# Editing a minibinder against a YCII-related domain

A tryptophan on a β-strand marked one side of the binding site on the target, a YCII-related domain-containing protein. Nearby helices contributed a mix of nonpolar and charged side chains. The binder was a helical protein of 64 residues.

Target sequence: MKYMLIMRATDEAVEAYKNVPFEQVIEAMGKYNELMTKAGVLVAGEGLSDAEEGFVVDFSAETPLVTDGPYGETKELFNGFWILEVSTREEAAEWAKRAPLGAGSFLEVRRVTGVEDFPADNEWVQKEQEMRGEQAQRAQQ

Starting binder: MSAAAFKALIGMSMRFGGTPEMKELVREVKRIQDENAGKSEEEVDRMLEDAMRRALEYMERRYQ

This is the structural model for those sequences.
């Protein structure tokens, strides 16, 4: 199962990080990434620019509308994420709690949708896959 | 260091944290700070930002 760990922080938390020697920040983040990599759970990690530098495309009307700035009125401005491949929700929670983040930072943890969200035990789908099995081709759903 | 550069540093750490290149960047950052302790904060910040830019450019090429 994949989980996205969505990092959010208040402006005050971001400013507080500037008071920490930034080599310490890099080192702590590096150790966290190494642990996840050695455990085989790290899929991806990225940081994002300020939400105010972004834009929203709104599809409500016939012609999509582009609006500069963030979606909604959220106060958590700095965003980044990790994607983890883990066995359980509890494993995702344990990894998230180990992130080297301080007060004023948050991880929003969301499961990435996958095959588990679809009926897995369909007798007819399994029989059709077996009939096509000489090519090792996966059946579409 | 500018707010934008600091946020970019956090992003580099989330993507490339733990790589040999990020570890080398930590060492280079310490060297720049130690060797330039008598210079203005603004001048040292520009040197650090240049080092981070070069490291990111290299890692993006190496790790696609």

All structures, and all judgments of whether binding rose, fell or held, were computed rather than measured. Each round made one edit to the template, the best design so far, and only an improvement replaced it.

## Round 1: L to F at position 9

With L to F at position 9, binding was predicted to be poorer. In the binder's first helix, L9 lay against target F22 and I26. Phenylalanine kept both and reached target V25, but binder M22 lost target I26. The larger ring may have disturbed neighbouring packing, and leucine stayed.

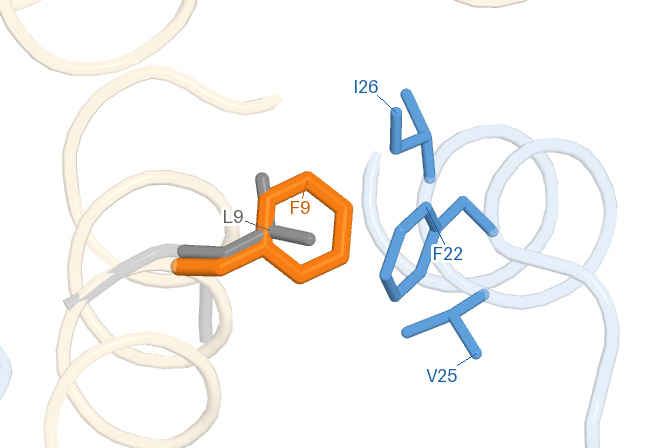
L to F at position 9, with the old side chain gray, the new one orange, and target F22, V25 and I26 blue. Each close-up shows one of several predicted models, with close polar atoms joined by dashes; some don't hold up in repeat predictions, and the text doesn't count them.

## Round 2: F to E at position 6

In the variant with F to E at position 6, predicted recognition roughly equalled the template's. This first-helix residue exchanged contact with target Y17 for F22, while binder G11 gained a backbone hydrogen bond to target G47. Such adjustments may have offset losing the ring. The edit was not kept.

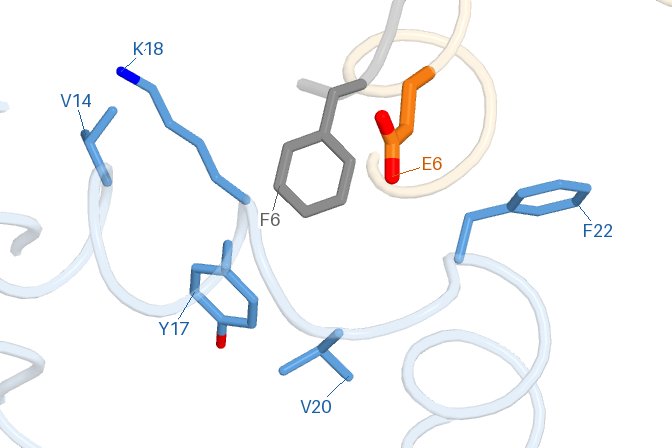
F to E at position 6, with target Y17, K18 and F22.

## Round 3: M to Q at position 14

M to Q at position 14 held computed binding about steady. From the first helix, methionine touched target M7, M29, E46, G80, F81 and W82. Glutamine, similar in length but polar, lost M7 and F81 yet kept the rest, which apparently sufficed. The template retained methionine.

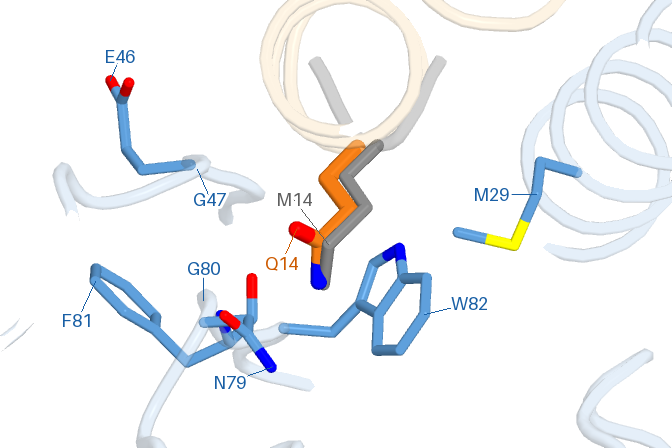
M to Q at position 14, with target M29, E46, F81 and W82.

## Round 4: A to K at position 4

With A to K at position 4, binding was expected to be better. Neither side chain made steady contact with the target from this first-helix position. Elsewhere, binder F6 and Q33 gained target F22 and binder I10 gained target I26, while other contacts lapsed. These shifts did not clearly explain the gain. K4 entered the template.

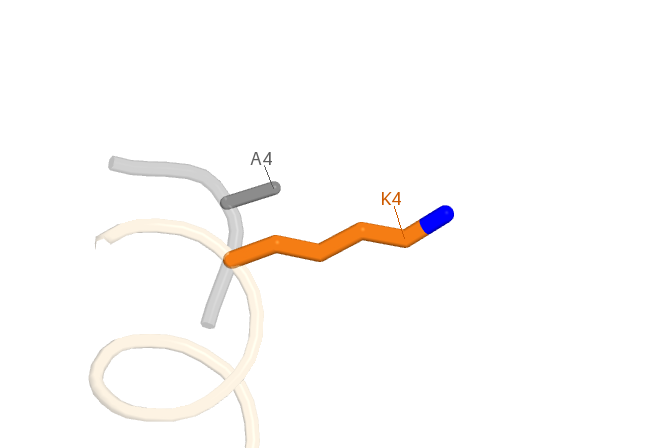
A to K at position 4, with no target residue near enough to draw.

## Round 5: F to D at position 6

In the variant with F to D at position 6, modelled recognition was far poorer. The template's ring now rested on target F22 and V25, whereas aspartate only grazed F22. Glutamate had been tolerated, on an earlier template, so short reach may have mattered more than charge. F6 stayed.

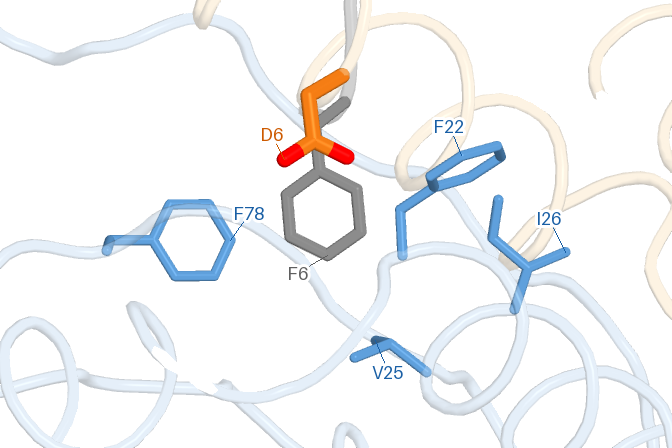
F to D at position 6, with target F22, V25 and I26.

## Round 6: V to N at position 26

V to N at position 26 left predicted binding about level. Valine, in the binder's second helix, touched target I26. The similarly compact asparagine preserved that contact and hydrogen-bonded to the backbone of target E23, perhaps just repaying the cost of removing water from its amide. Valine remained.

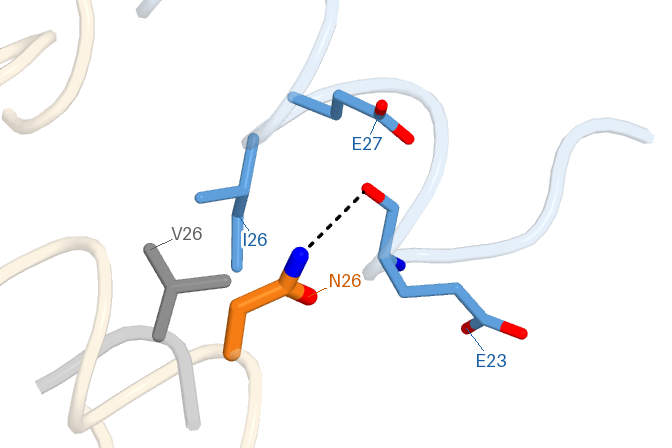
V to N at position 26, with target E23, I26 and E27.

## Round 7: I to F at position 10

With I to F at position 10, binding was predicted to be better. Isoleucine, in the first helix, contacted target I26 and M29. Phenylalanine also reached M7, Y17 and V25, suggesting that it filled spare room in a nonpolar hollow. Binder G17 regained a backbone hydrogen bond to target N33. F10 was carried forward.

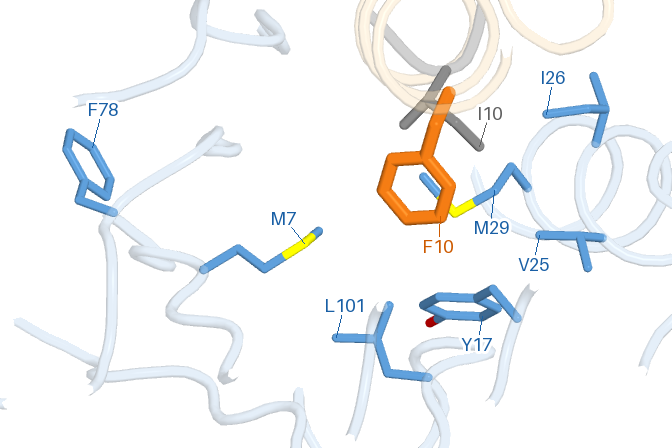
I to F at position 10, with target M7, Y17, V25, I26 and M29.

## Round 8: G to K at position 18

In the variant with G to K at position 18, computed recognition was far poorer. Glycine, in the loop after the binder's first helix, only brushed target G30 and E34. The lysine variant could not be placed reliably, so its contacts offered no explanation. The turn may need glycine's small size or backbone freedom, and G18 stayed.

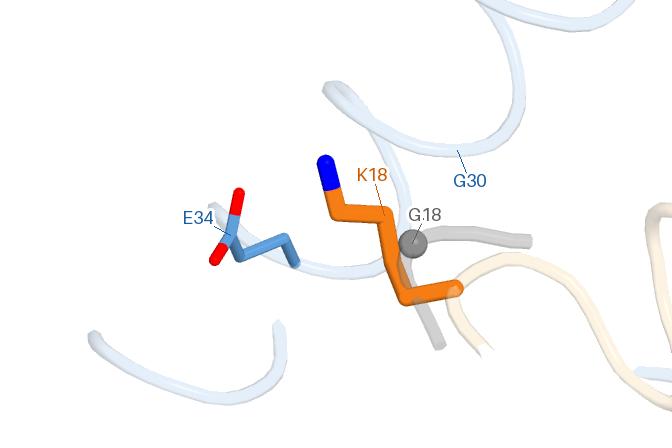
G to K at position 18, with target G30 and E34.

## Round 9: K to A at position 30

K to A at position 30 made little difference to modelled binding. The second-helix lysine touched target F22 and formed a salt bridge with target E23, while alanine kept only F22. Water competes for surface charges, which could explain why the bridge seemed dispensable. The template kept lysine.

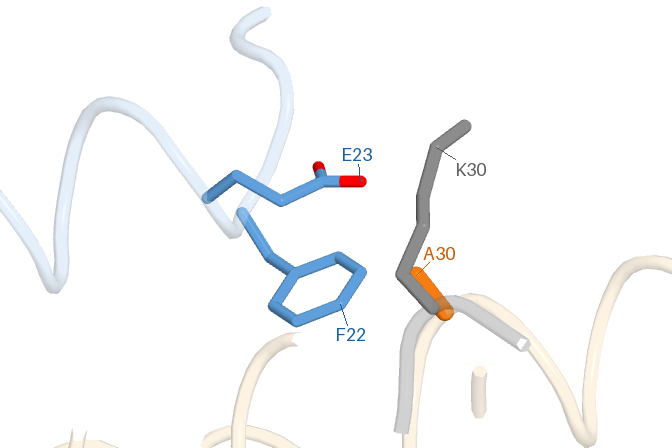
K to A at position 30, with target F22 and E23.

## Round 10: R to N at position 15

With R to N at position 15, binding was expected to be poorer. Arginine, late in the first helix, formed a salt bridge with target E46. Asparagine substituted a hydrogen bond, and binder G17 lost its bond to target N33. Here charge or reach apparently mattered, and R15 remained.

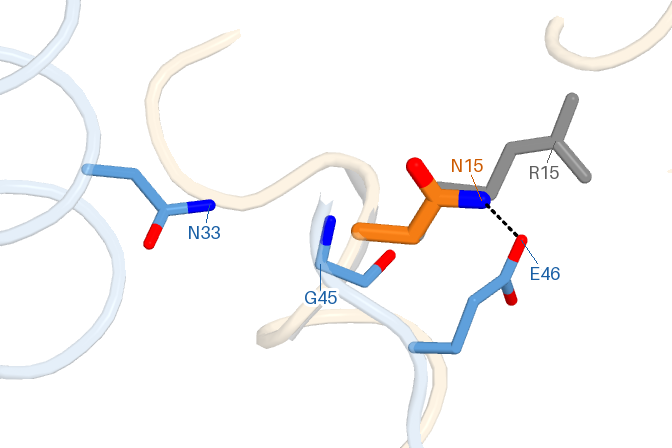
R to N at position 15, with target N33, G45 and E46.

## Round 11: G to Q at position 18

In the variant with G to Q at position 18, predicted recognition was poorer. Glutamine lay against target N33 and E34 and hydrogen-bonded to N33, but binder G17's backbone bond to that residue disappeared. The added contacts seemingly could not compensate for disturbing the loop, so glycine was retained.

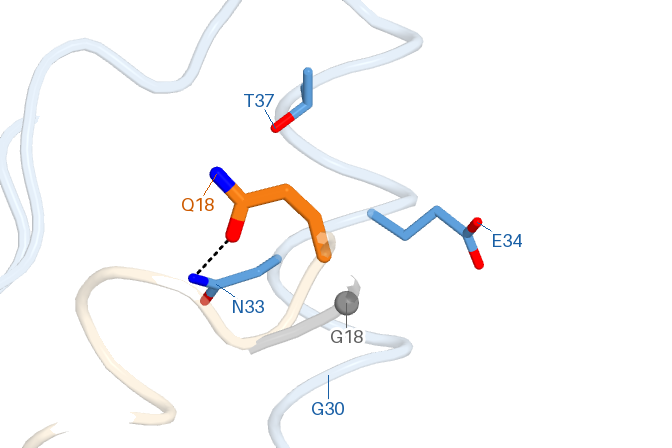
G to Q at position 18, with target G30, N33 and E34.

## Round 12: V to W at position 26

V to W at position 26 made computed binding deteriorate sharply. Tryptophan kept valine's contacts with target E23 and I26 and added F22. However, binder M1, F6 and L9 lost target F22, V25 and I26, respectively. Since asparagine had been tolerated, bulk was the likely problem. The edit was dropped.

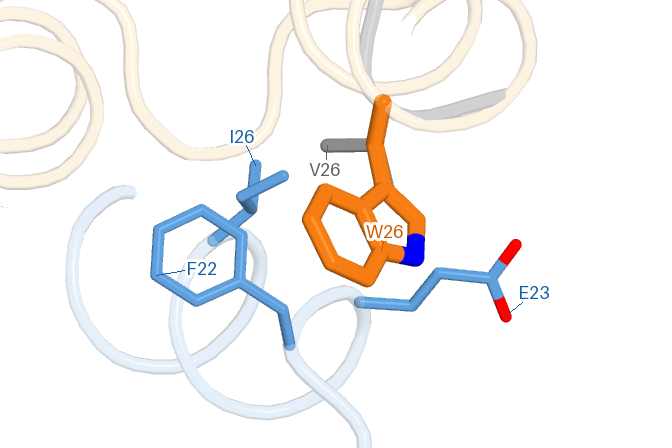
V to W at position 26, with the old binder overlaid on the new pose beside target F22, E23 and I26.

## Round 13: S to L at position 13

With S to L at position 13, binding was predicted to be far poorer. The first-helix serine sat against target I26, its backbone hydrogen-bonded to target N33. No dependable arrangement of the complex emerged with leucine, so crowding was only a plausible guess. Serine stayed.

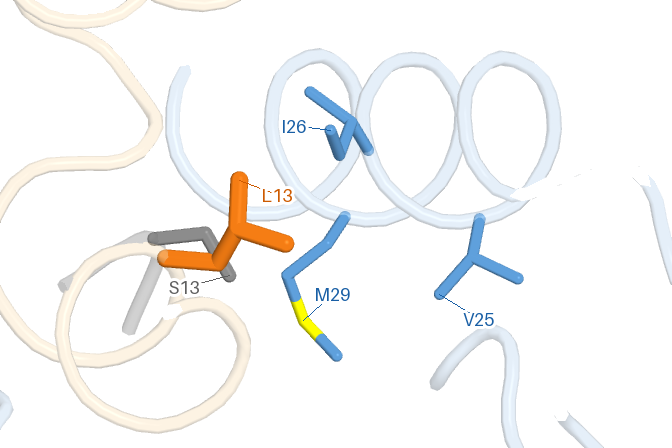
S to L at position 13, with target V25, I26 and M29.

## Round 14: L to Y at position 9

In the variant with L to Y at position 9, modelled recognition was much poorer. Tyrosine still touched target F22 and I26, but binder F6, G17 and V26 lost target Y17, N33 and E23, respectively. As with phenylalanine, a ring here appeared to unsettle other contacts. L9 remained.

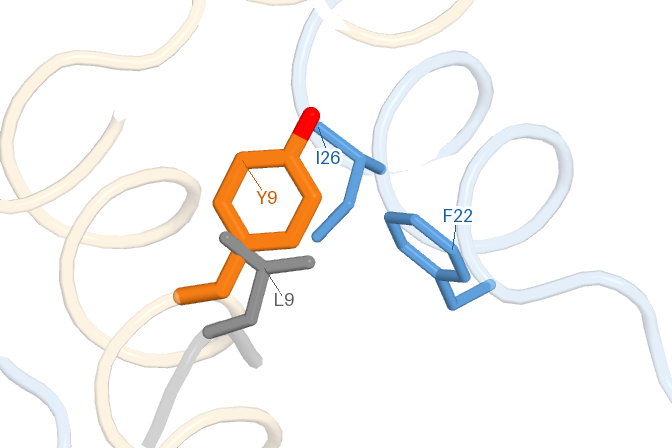
L to Y at position 9, with target F22 and I26.

## Round 15: M to F at position 14

M to F at position 14 improved predicted binding. Phenylalanine met the same target residues as methionine (M7, M29, E46, G47, G80, F81 and W82) and kept the backbone bond to N33. A rigid, flat ring may have fitted better where the target's glycines left the strands uncovered. F14 joined the template.

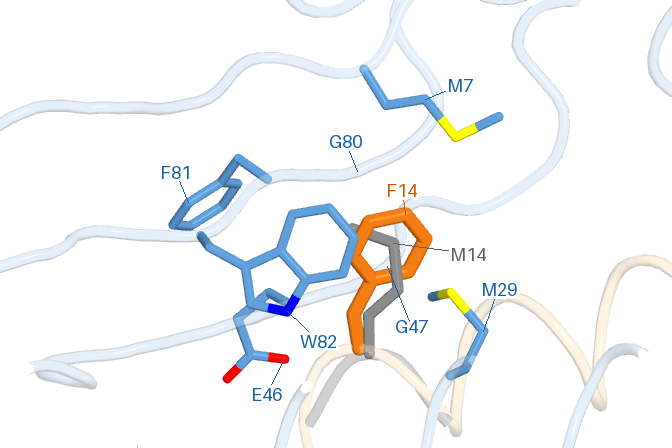
M to F at position 14, with target M7, G47, G80 and W82.

## Round 16: A to E at position 3

With A to E at position 3, binding was expected to be comparable. Early in the first helix, alanine scarcely reached target K18, whereas glutamate rested on target V14. The position seemed peripheral, and alanine was kept.

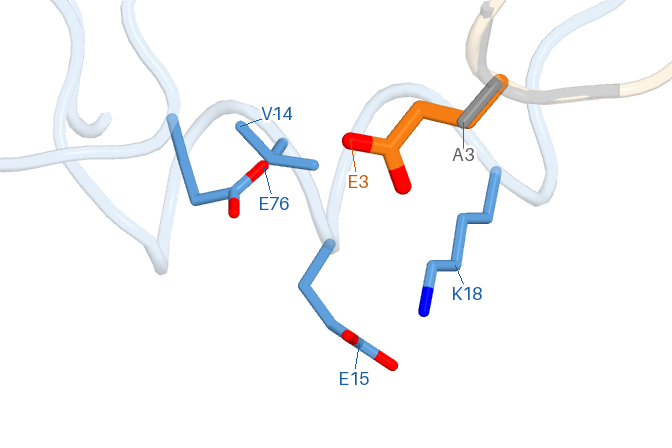
A to E at position 3, with target V14 and K18.

## Round 17: S to A at position 13

In the variant with S to A at position 13, computed recognition roughly matched the template's. Both residues touched target I26 and M29 and made the backbone bond to N33. Taken with the leucine result, this suggested that small size mattered more than the hydroxyl. Serine remained.

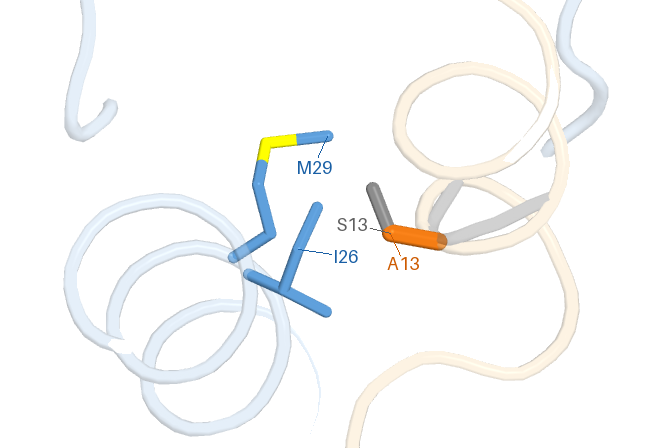
S to A at position 13, with target I26 and M29.

## The resulting design and the target's preferences

The best design combined A to K at position 4, I to F at position 10 and M to F at position 14. Its predicted binding was far better than the starting binder's, and its interface was modelled with confidence.

Final binder: MSAKAFKALFGMSFRFGGTPEMKELVREVKRIQDENAGKSEEEVDRMLEDAMRRALEYMERRYQ

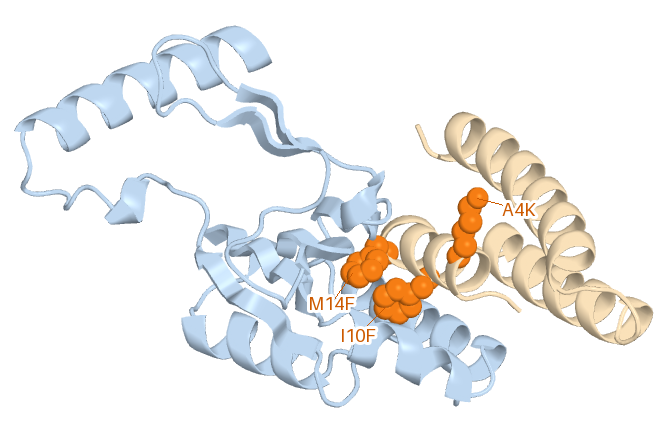
The final complex, with the target pale blue, the binder pale orange and the changed side chains as orange spheres.

The predictions favored an interface carried mainly by the binder's first helix. Phenylalanine suited position 10, against target M7, V25, I26 and M29, and position 14, against the strands around target W82. Leucine was preferred at 9, a small residue at 13, and arginine at 15, opposite target E46. Position 6 accepted phenylalanine or glutamate, and lysine at 4 helped for unclear reasons.

Beyond that helix, the predictions favored glycine at binder position 18 and a compact residue at 26, while the salt bridge from 30 appeared optional. They argued against aspartate at 6, aromatic rings at 9, leucine at 13, asparagine at 15, long side chains at 18 and tryptophan at 26.